The target was N(4)-acetylcytidine amidohydrolase.

Target sequence: MQPNEITFYQRFEADILAGRKTITIRDKSESHFKAGDILRVGRFEDNQYFCTIEVLSVSPITLDELTEQHAKQENMGLDKLKEVIKTIYPNEHESWIINFKLIG

Starting nanobody, numbered sequentially along the chain: EVQLQASGGGLVQAGGSLRLSCAASRSFKYVFAMGWYRQAPGKQRELVASINEDGHTYYPDSVKGRFAISRDNAENTVYLQMNSLKPEDTAVYYCNTGFGDVAQFWGQGTQVTVSS

Predicted starting complex, target first:
Amino acid sequence: MQPNEITFYQRFEADILAGRKTITIRDKSESHFKAGDILRVGRFEDNQYFCTIEVLSVSPITLDELTEQHAKQENMGLDKLKEVIKTIYPNEHESWIINFKLIG
Amino acid sequence: EVQLQASGGGLVQAGGSLRLSCAASRSFKYVFAMGWYRQAPGKQRELVASINEDGHTYYPDSVKGRFAISRDNAENTVYLQMNSLKPEDTAVYYCNTGFGDVAQFWGQGTQVTVSS
């Protein structure tokens, strides 16, 4: 992937475009973004650009620090969100919260 | 960390068929979509197939009607059936997936070579 690109599942496109989704939870491979970065956003399913976002912040977060508000942004319950992350990363793992806003 | 391994590539004559497999080291339980990409020498990696959790598929025009993607969640495996292969399909083929909203995982690819 290009350094100024990020991908979401199509199911989140409407939420992002409406401003309902303003965070994403990523692993260390995508923790390099910084506030002020301008990212082209594509759909995972067909790799098509659909919007541009500006990164507002990137912060580490542990599984125990996740909240119901984070889980709502992922369209799932908090217990389910934690299970998803543990399924992907069964060992101790630190996640990153990227806050962003839509700019085009 | 999830690891993806594509296999099933090889040398085939034009008009032939191959079936690629991609196995994951972890469960597909929370995988909402899977994709196959290919990269030929000197070209950018391009999407050739995807399938979502509802079974809806996407193919670019270059392979539509010739390639078919399927997934087996019980076996944590995704397949790419490639028919009517052409020399321009020669590439390294990769599978990928994303979890949550979220991260793409890539593994080692498998070489497909289509001779004229």
């Amino acid at each position: 992937m290009q350094p100024n690109e990020i991908t979401f599942y199509q199911r989140f496109e409407a939420d992002i475009l409406a401003g309902r989704k303003t965070i994403t939870i990523r692993d260390k491979s995508e923790s390099h973004f910084k506030a002020g970065d301008i990212l082209r956003v594509g759909r995972f399913e067909d790799n098509q650009y659909f919007c541009t976002i500006e990164v507002l912040s990137v912060s580490p977060i542990t599984l125990d620090e996740l909240t119901e508000q984070h889980a709502k942004q992922e369209n799932m319950g908090l217990d389910k969100l934690k299970e998803v992350i543990k399924t992907i990363y069964p060992n101790e793992h630190e996640s990153w919260i990227i806050n962003f806003k839509l700019i085009g | 960390e999830v690891q993806l391994q594509a296999s099933g590539g090889g040398l085939v004559q034009a008009g032939g068929s191959l079936r690629l497999s991609c196995a994951a080291s972890r469960s597909f339980k929370y995988v909402f979509a899977m994709g196959w990409y290919r990269q030929a020498p000197g070209k950018q990696r391009e999407l050739v197939a995807s399938i979502n959790e509802d079974g809806h598929t996407y193919y670019p025009d270059s392979v539509k009607g010739r390639f078919a993607i399927s997934r087996d969640n019980a076996e944590n495996t995704v397949y790419l059936q490639m028919n009517s292969l052409k020399p321009e399909d020669t590439a390294v083929y990769y599978c990928n997936t994303g979890f949550g909203d979220v991260a793409q995982f890539w593994g080692q690819g498998t070489q497909v070579t289509v001779s004229s």

None of these binders was made or tested, so all structures and binding effects are predictions.

The first trial, R26V+M34F+T97E, was predicted to leave the binder holding the target less tightly. Binder R26 had rested on target P90, while M34 and T97 had only grazed target F44. The variant could not be placed reliably on the target, so no single replacement could be blamed. The starting design remained the baseline.

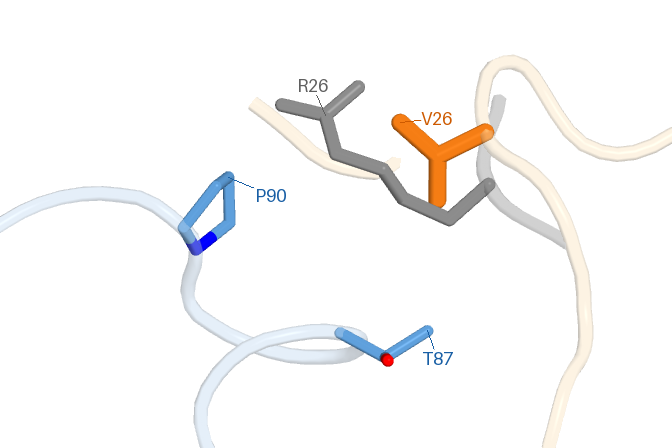
R26V on the baseline pose near target T87 and P90, with the old side chain gray, the new one orange and target residues blue. These views use one predicted model apiece and draw its polar contacts as dashes; the text follows the consensus of the predictions, so the two can differ.

The predicted effect of Y58R+D101G was weaker binding. In CDR3, binder D101 had formed salt bridges with target K21 and R26 and a hydrogen bond to target T24, while binder Y58 had lain against target D46. Losing the carboxylate was a plausible cost, though it was not isolated and no dependable pose emerged.

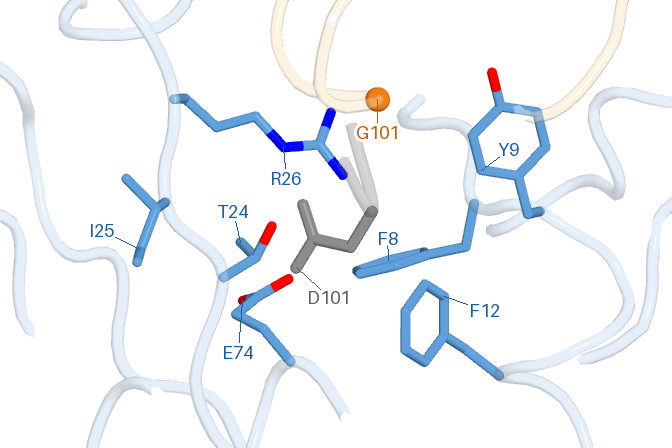
D101G on the baseline pose, near target F12, T24, R26 and E74.

Introduced into the binder, R26H+F32M+S50N lowered the predicted affinity. Binder F32 had packed against target Y9 and R11, S50 had hydrogen-bonded to the backbone of target E45, and binder R26 had touched target P90. Any of these contacts could have suffered, but the new binding mode was uncertain.

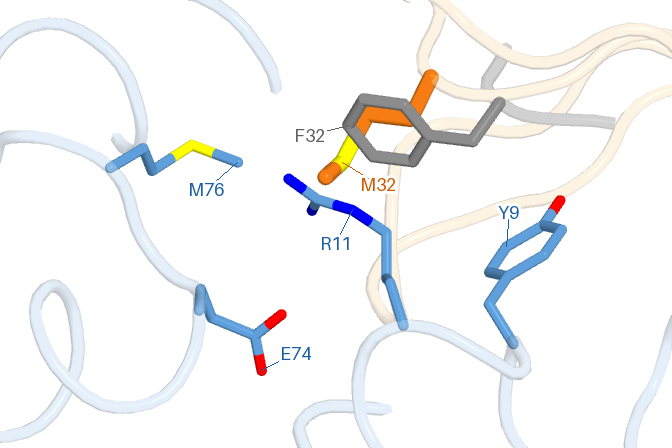
F32M with target Y9, R11, E74 and M76.

G98M+G100L+D101K was expected to loosen the binder's hold. Both glycines had sat beside target Y9, where larger side chains may have crowded the loop. Lysine also reversed the charge that had paired with target K21 and R26. Without a trustworthy pose, crowding and repulsion remained inferences.

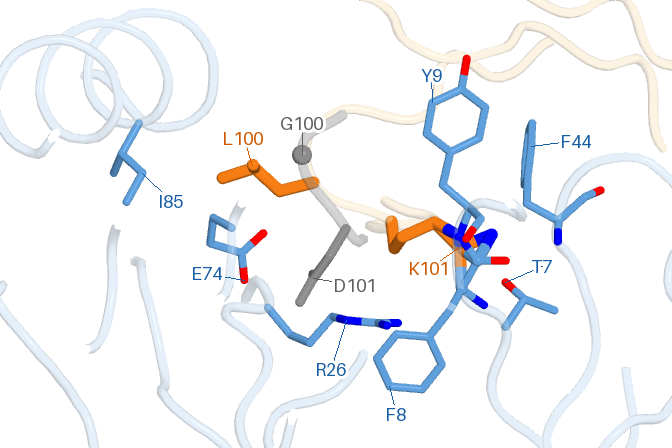
D101K and G100L with target Y9, R26 and E74.

The computed effect of Y30K+Y58T+F99Y was much weaker binding. Binder Y30 had lain along a target helix, touching its K80, E83, V84 and T87 and hydrogen-bonding to E83. Binder Y58 and F99 had met target D46 and I88, respectively. Lysine may have covered the helix less well than a ring, but the variant had no settled pose to confirm this.

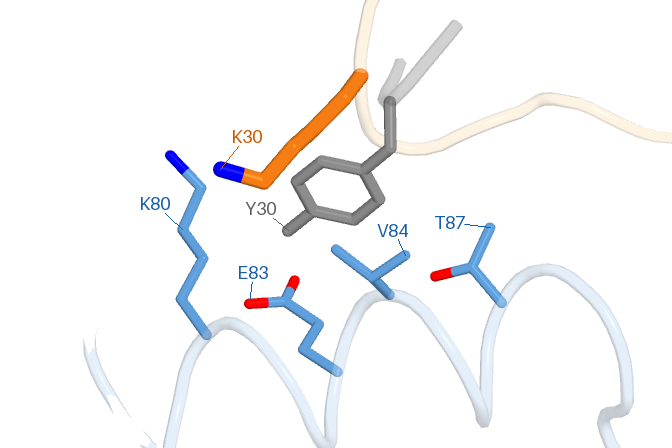
Y30K on the baseline pose, beside target K80, E83, V84 and T87.

With S50Q+D101S+F105D, predicted affinity fell sharply. The replacements removed the charge facing target K21 and R26, lengthened the serine beside target E45, and put an acid where a ring had met target I88 and Y89. Each change could have been costly, and the complex could not be modelled with confidence.

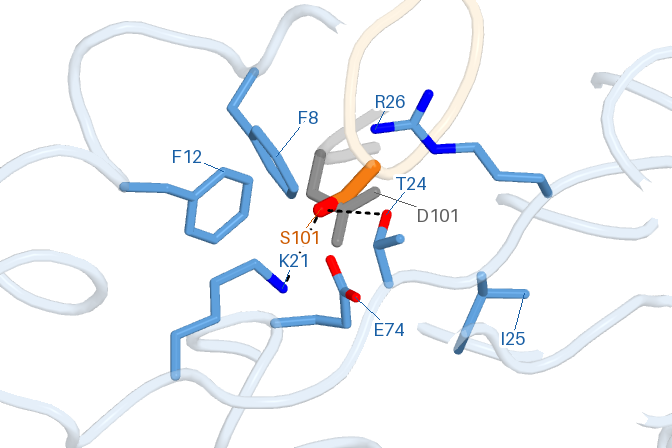
D101S with target K21, T24, R26 and E74.

Y58P alone left the binder attached less tightly in the prediction. The tyrosine had leaned on target D46, and the variant found no reliable placement. Proline both removes the aromatic ring and restricts the backbone, so either lost packing or a distorted CDR2 could have been responsible.

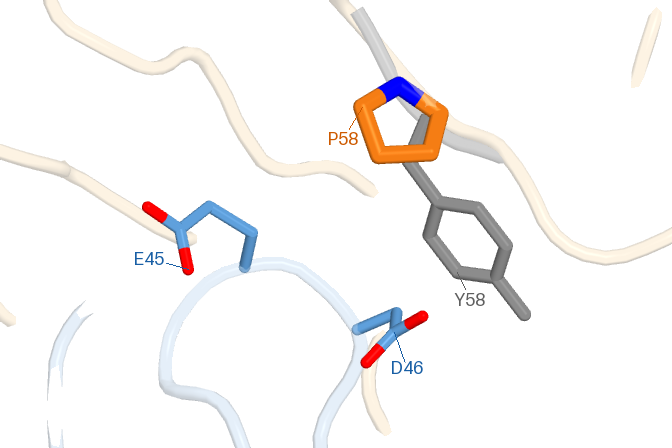
Y58P on the baseline pose, near target E45 and D46.

The expected effect of M34A was stronger binding, and it became the baseline. Methionine and alanine both only brushed target F44, but hydrogen bonds appeared elsewhere: binder Y37 to target N47, the G100 backbone to target Y9, and the V102 backbone to that of target D27. Binder D101 lost its packing on target F8. The smaller side chain may have let neighboring parts of the binder settle against the target.

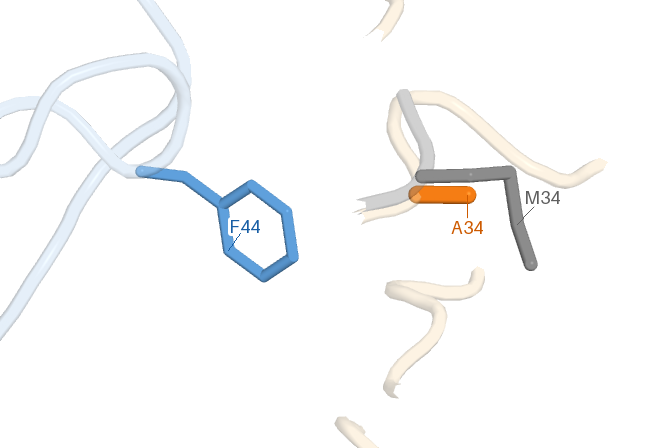
M34A beside target F44.

Added to that baseline, V102I improved the predicted affinity and was carried forward. Valine had packed against target I85 and I88. Isoleucine kept those contacts and the backbone hydrogen bond with target D27, and also reached target I25. Its extra carbon probably filled this hydrophobic space more completely while preserving the branched shape.

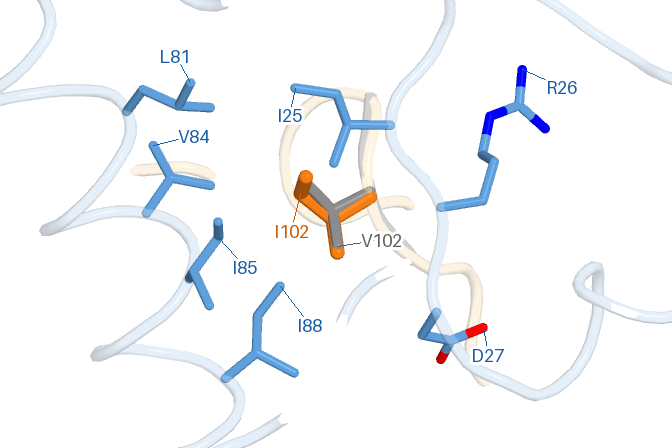
V102I among target I25, D27, I85 and I88.

G100E was predicted to leave the binder holding far less tightly, and was dropped. The glutamate gained a salt bridge with target R11 and packing against target M76, but the position lost its backbone hydrogen bond to target Y9. Binder F32 also came away from target Y9, R11 and F12. Those losses may have outweighed the new charge pair.

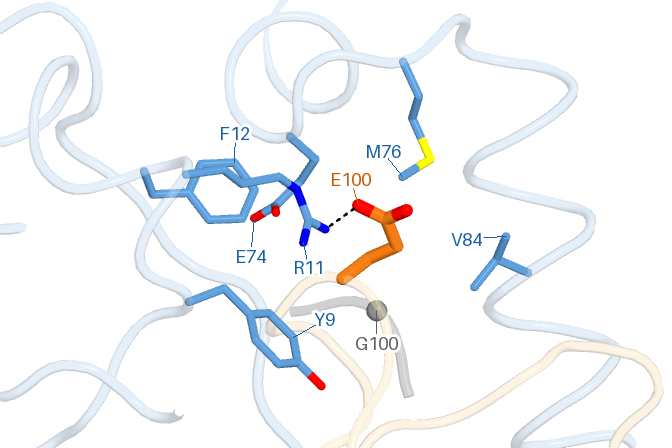
G100E with target Y9, R11, F12 and M76.

The modelled effect of Y30Q+S50Q+Q104N was far weaker binding. It removed the ring lying against target V84 and T87, enlarged the serine bonded to target E45, and shortened the glutamine that had reached target T7 and F44. The new amides could still form hydrogen bonds, but perhaps at the wrong distances. No convincing pose was available to check.

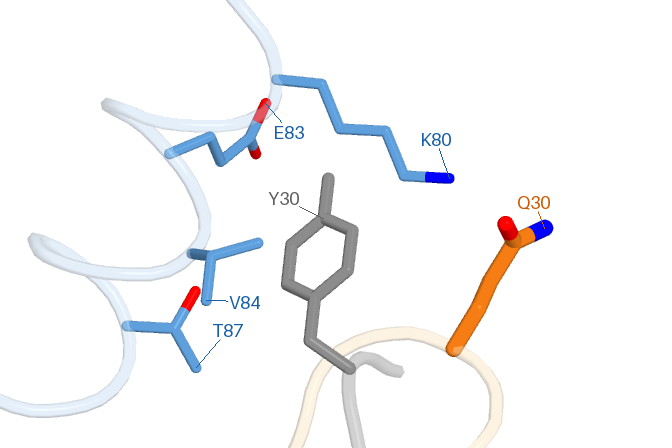
Y30Q on the baseline pose, beside target K80, E83, V84 and T87.

On its own, N52I severely compromised the predicted affinity. Asparagine had scarcely reached target E45, whereas isoleucine packed against it. Meanwhile, binder Y37 lost its hydrogen bond to target N47, and F32 lost contact with target F12. Covering a carboxylate with a hydrophobic group offers it no polar partner, which may explain why closer contact did not help.

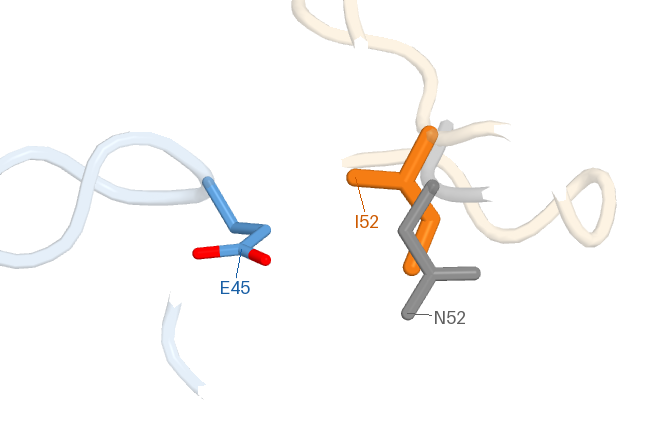
N52I beside target E45.

R26H+Y30R+D101P was expected to loosen binding greatly. Binder H26 and R30 made no lasting contact, where their predecessors had hydrogen-bonded to target T87 and E83. Proline gave up the bonds from D101 to target K21, T24 and R26 and merely skimmed the surface. The binder shifted on the target, plausibly because CDR1 and CDR3 lost anchors together.

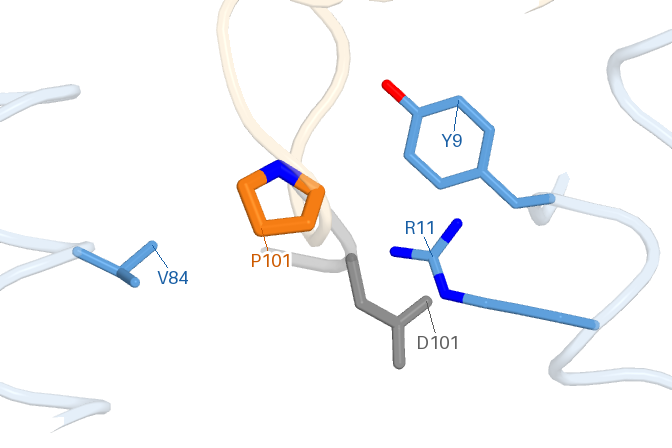
D101P near target Y9, R11 and V84, with the old binder laid onto the new pose.

The predicted effect of E53I was binding of about the same strength, and the baseline stayed. The salt bridge from binder E53 to target R11 gave way to a glancing contact, suggesting that this charge pair was dispensable. A backbone hydrogen bond gained between binder G98 and target Y9 may also have offset the loss.

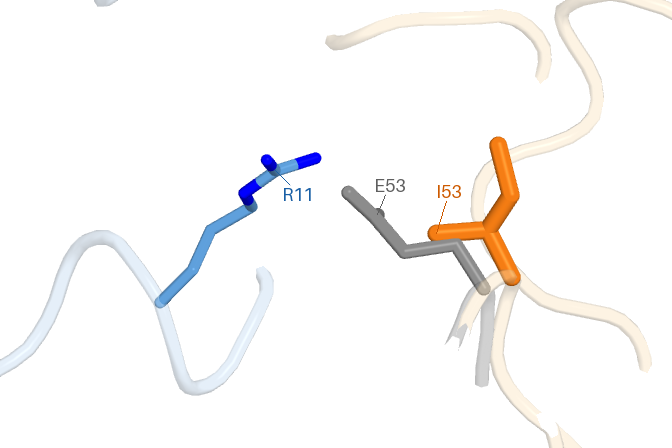
E53I beside target R11.

Introduced together, G100E+Q104F improved the computed affinity and became the baseline. Binder F104 gave up the glutamine's hydrogen bond to target T7 and packed against target Y9 as well as F44. This time, E100 kept the backbone hydrogen bond to target Y9, formed salt bridges with target R11 and K80, and touched target M76 and V84. Since G100E alone had fared badly, the ring may have helped seat the loop in a way that suited the glutamate. Q104F was not tried alone.

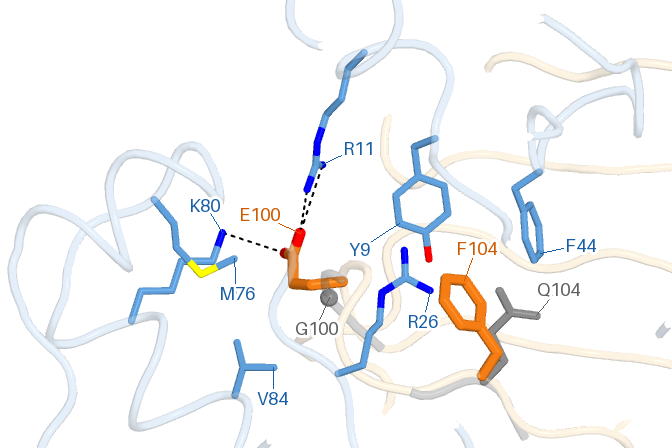
G100E and Q104F with target Y9, R11, F44 and K80.

F104Y left the binder holding much less tightly in the prediction. The ring still met target Y9 and F44 and now also touched target R26. However, binder E100 lost its bonds to target Y9 and K80, and Y30 lost its packing on target E83. Accommodating the hydroxyl may have displaced CDR3, at a cost that salt bridges regained by binder E53 and D101 did not repay.

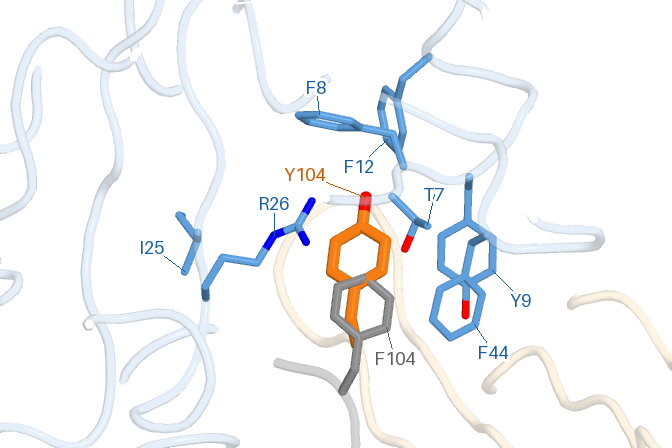
F104Y with target Y9, R26 and F44.

The expected effect of F32D+D101S+F104Q was much weaker binding. Binder D32 gained a salt bridge with target R11, but S101 lacked the aspartate's hydrogen bonds to target T24 and R26, and Q104 no longer reached target F44. Backbone bonds from binder E100 to target Y9 and from I102 to target D27 also disappeared. This suggested a broadly loosened CDR3, without singling out a replacement.

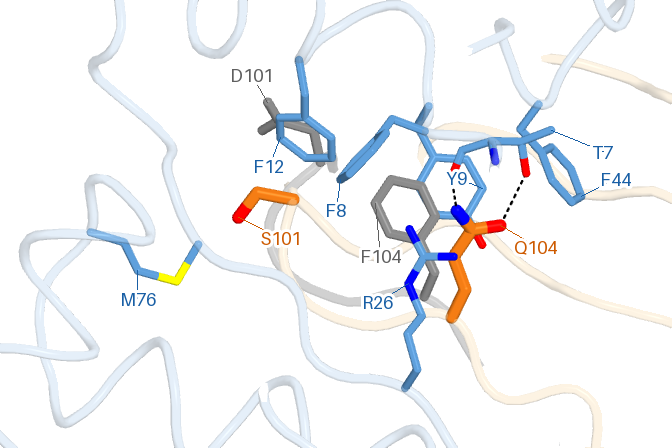
D101S and F104Q near target T7, Y9, F12, R26 and F44, with the old binder laid onto the new pose.

Built into the binder, F32E+A33G+F99W raised the predicted affinity and gave a new baseline. E32 kept the packing against target Y9 and R11 and added a salt bridge with the latter. G33 traded packing on target Y9 and F44 for a backbone hydrogen bond to that tyrosine, while W99 lay on target I88 as phenylalanine had. Binder D101 also regained its salt bridges with target K21 and R26. The added polar contacts may explain the gain, but credit belonged to the set as a whole.

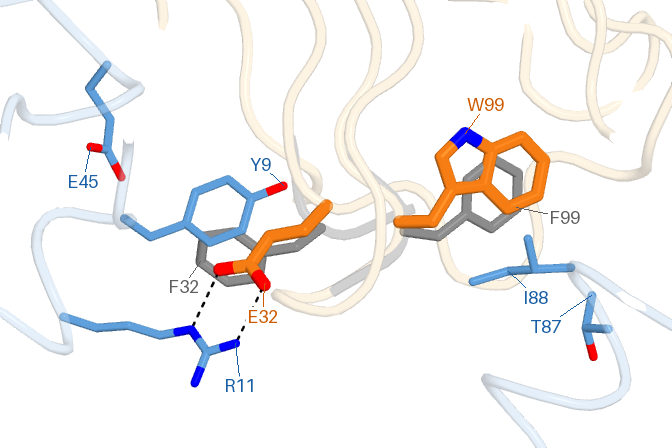
F32E and F99W with target Y9, R11 and I88.

G98Y was predicted to leave the binder attached far less tightly, and was not kept. Tyrosine retained the backbone hydrogen bond to target Y9, added hydrogen bonds to target T7 and R26, and packed against target F8, Y9 and F44. Elsewhere, binder Y30, Y37 and N96 lost packing on target K80, N47 and F44, respectively. The bulky ring may have strained the fit, though the contacts alone did not explain so large a drop.

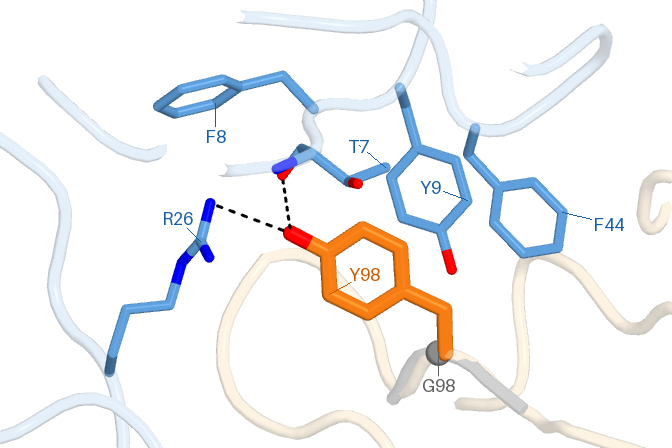
G98Y among target T7, F8, Y9, R26 and F44.

The best design overall carried F32E+A33G+M34A+F99W+G100E+V102I+Q104F. It was predicted to bind far better than the starting nanobody, with a confidently modelled interface.

Final sequence: EVQLQASGGGLVQAGGSLRLSCAASRSFKYVEGAGWYRQAPGKQRELVASINEDGHTYYPDSVKGRFAISRDNAENTVYLQMNSLKPEDTAVYYCNTGWEDIAFFWGQGTQVTVSS

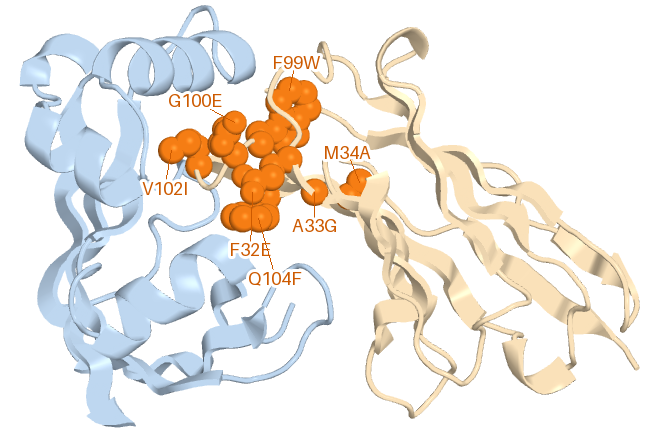
The final complex, with the target pale blue, the binder pale orange and side chains that differ from the start as orange spheres.

Against this target, the predictions favored acidic side chains facing its basic residues: binder D101 at target K21 and R26, E100 at target R11 and K80, and E32 at target R11. E100 was favored only when it came with F104, and E32 arrived as part of a set. Hydrophobic packing surrounded these charges, with binder I102 among target I25, L81, V84 and I88, F104 on target Y9 and F44, and W99 and F105 on target I88. The best design also kept binder Y30 along the target helix, S50 bonded to the backbone of target E45, and Y58 against target D46.

The predictions also favored small residues near target Y9 and F44, namely alanine at binder position 34 and glycines at 33 and 98, whose backbones supplied hydrogen bonds. They disfavored tyrosine at binder position 98 or 104, isoleucine at 52 and proline at 58. Every variant that replaced binder Y30, S50 or D101 fared worse, though always alongside other changes. An added contact was no guarantee of better predicted binding, especially when existing packing or backbone hydrogen bonds were lost around it.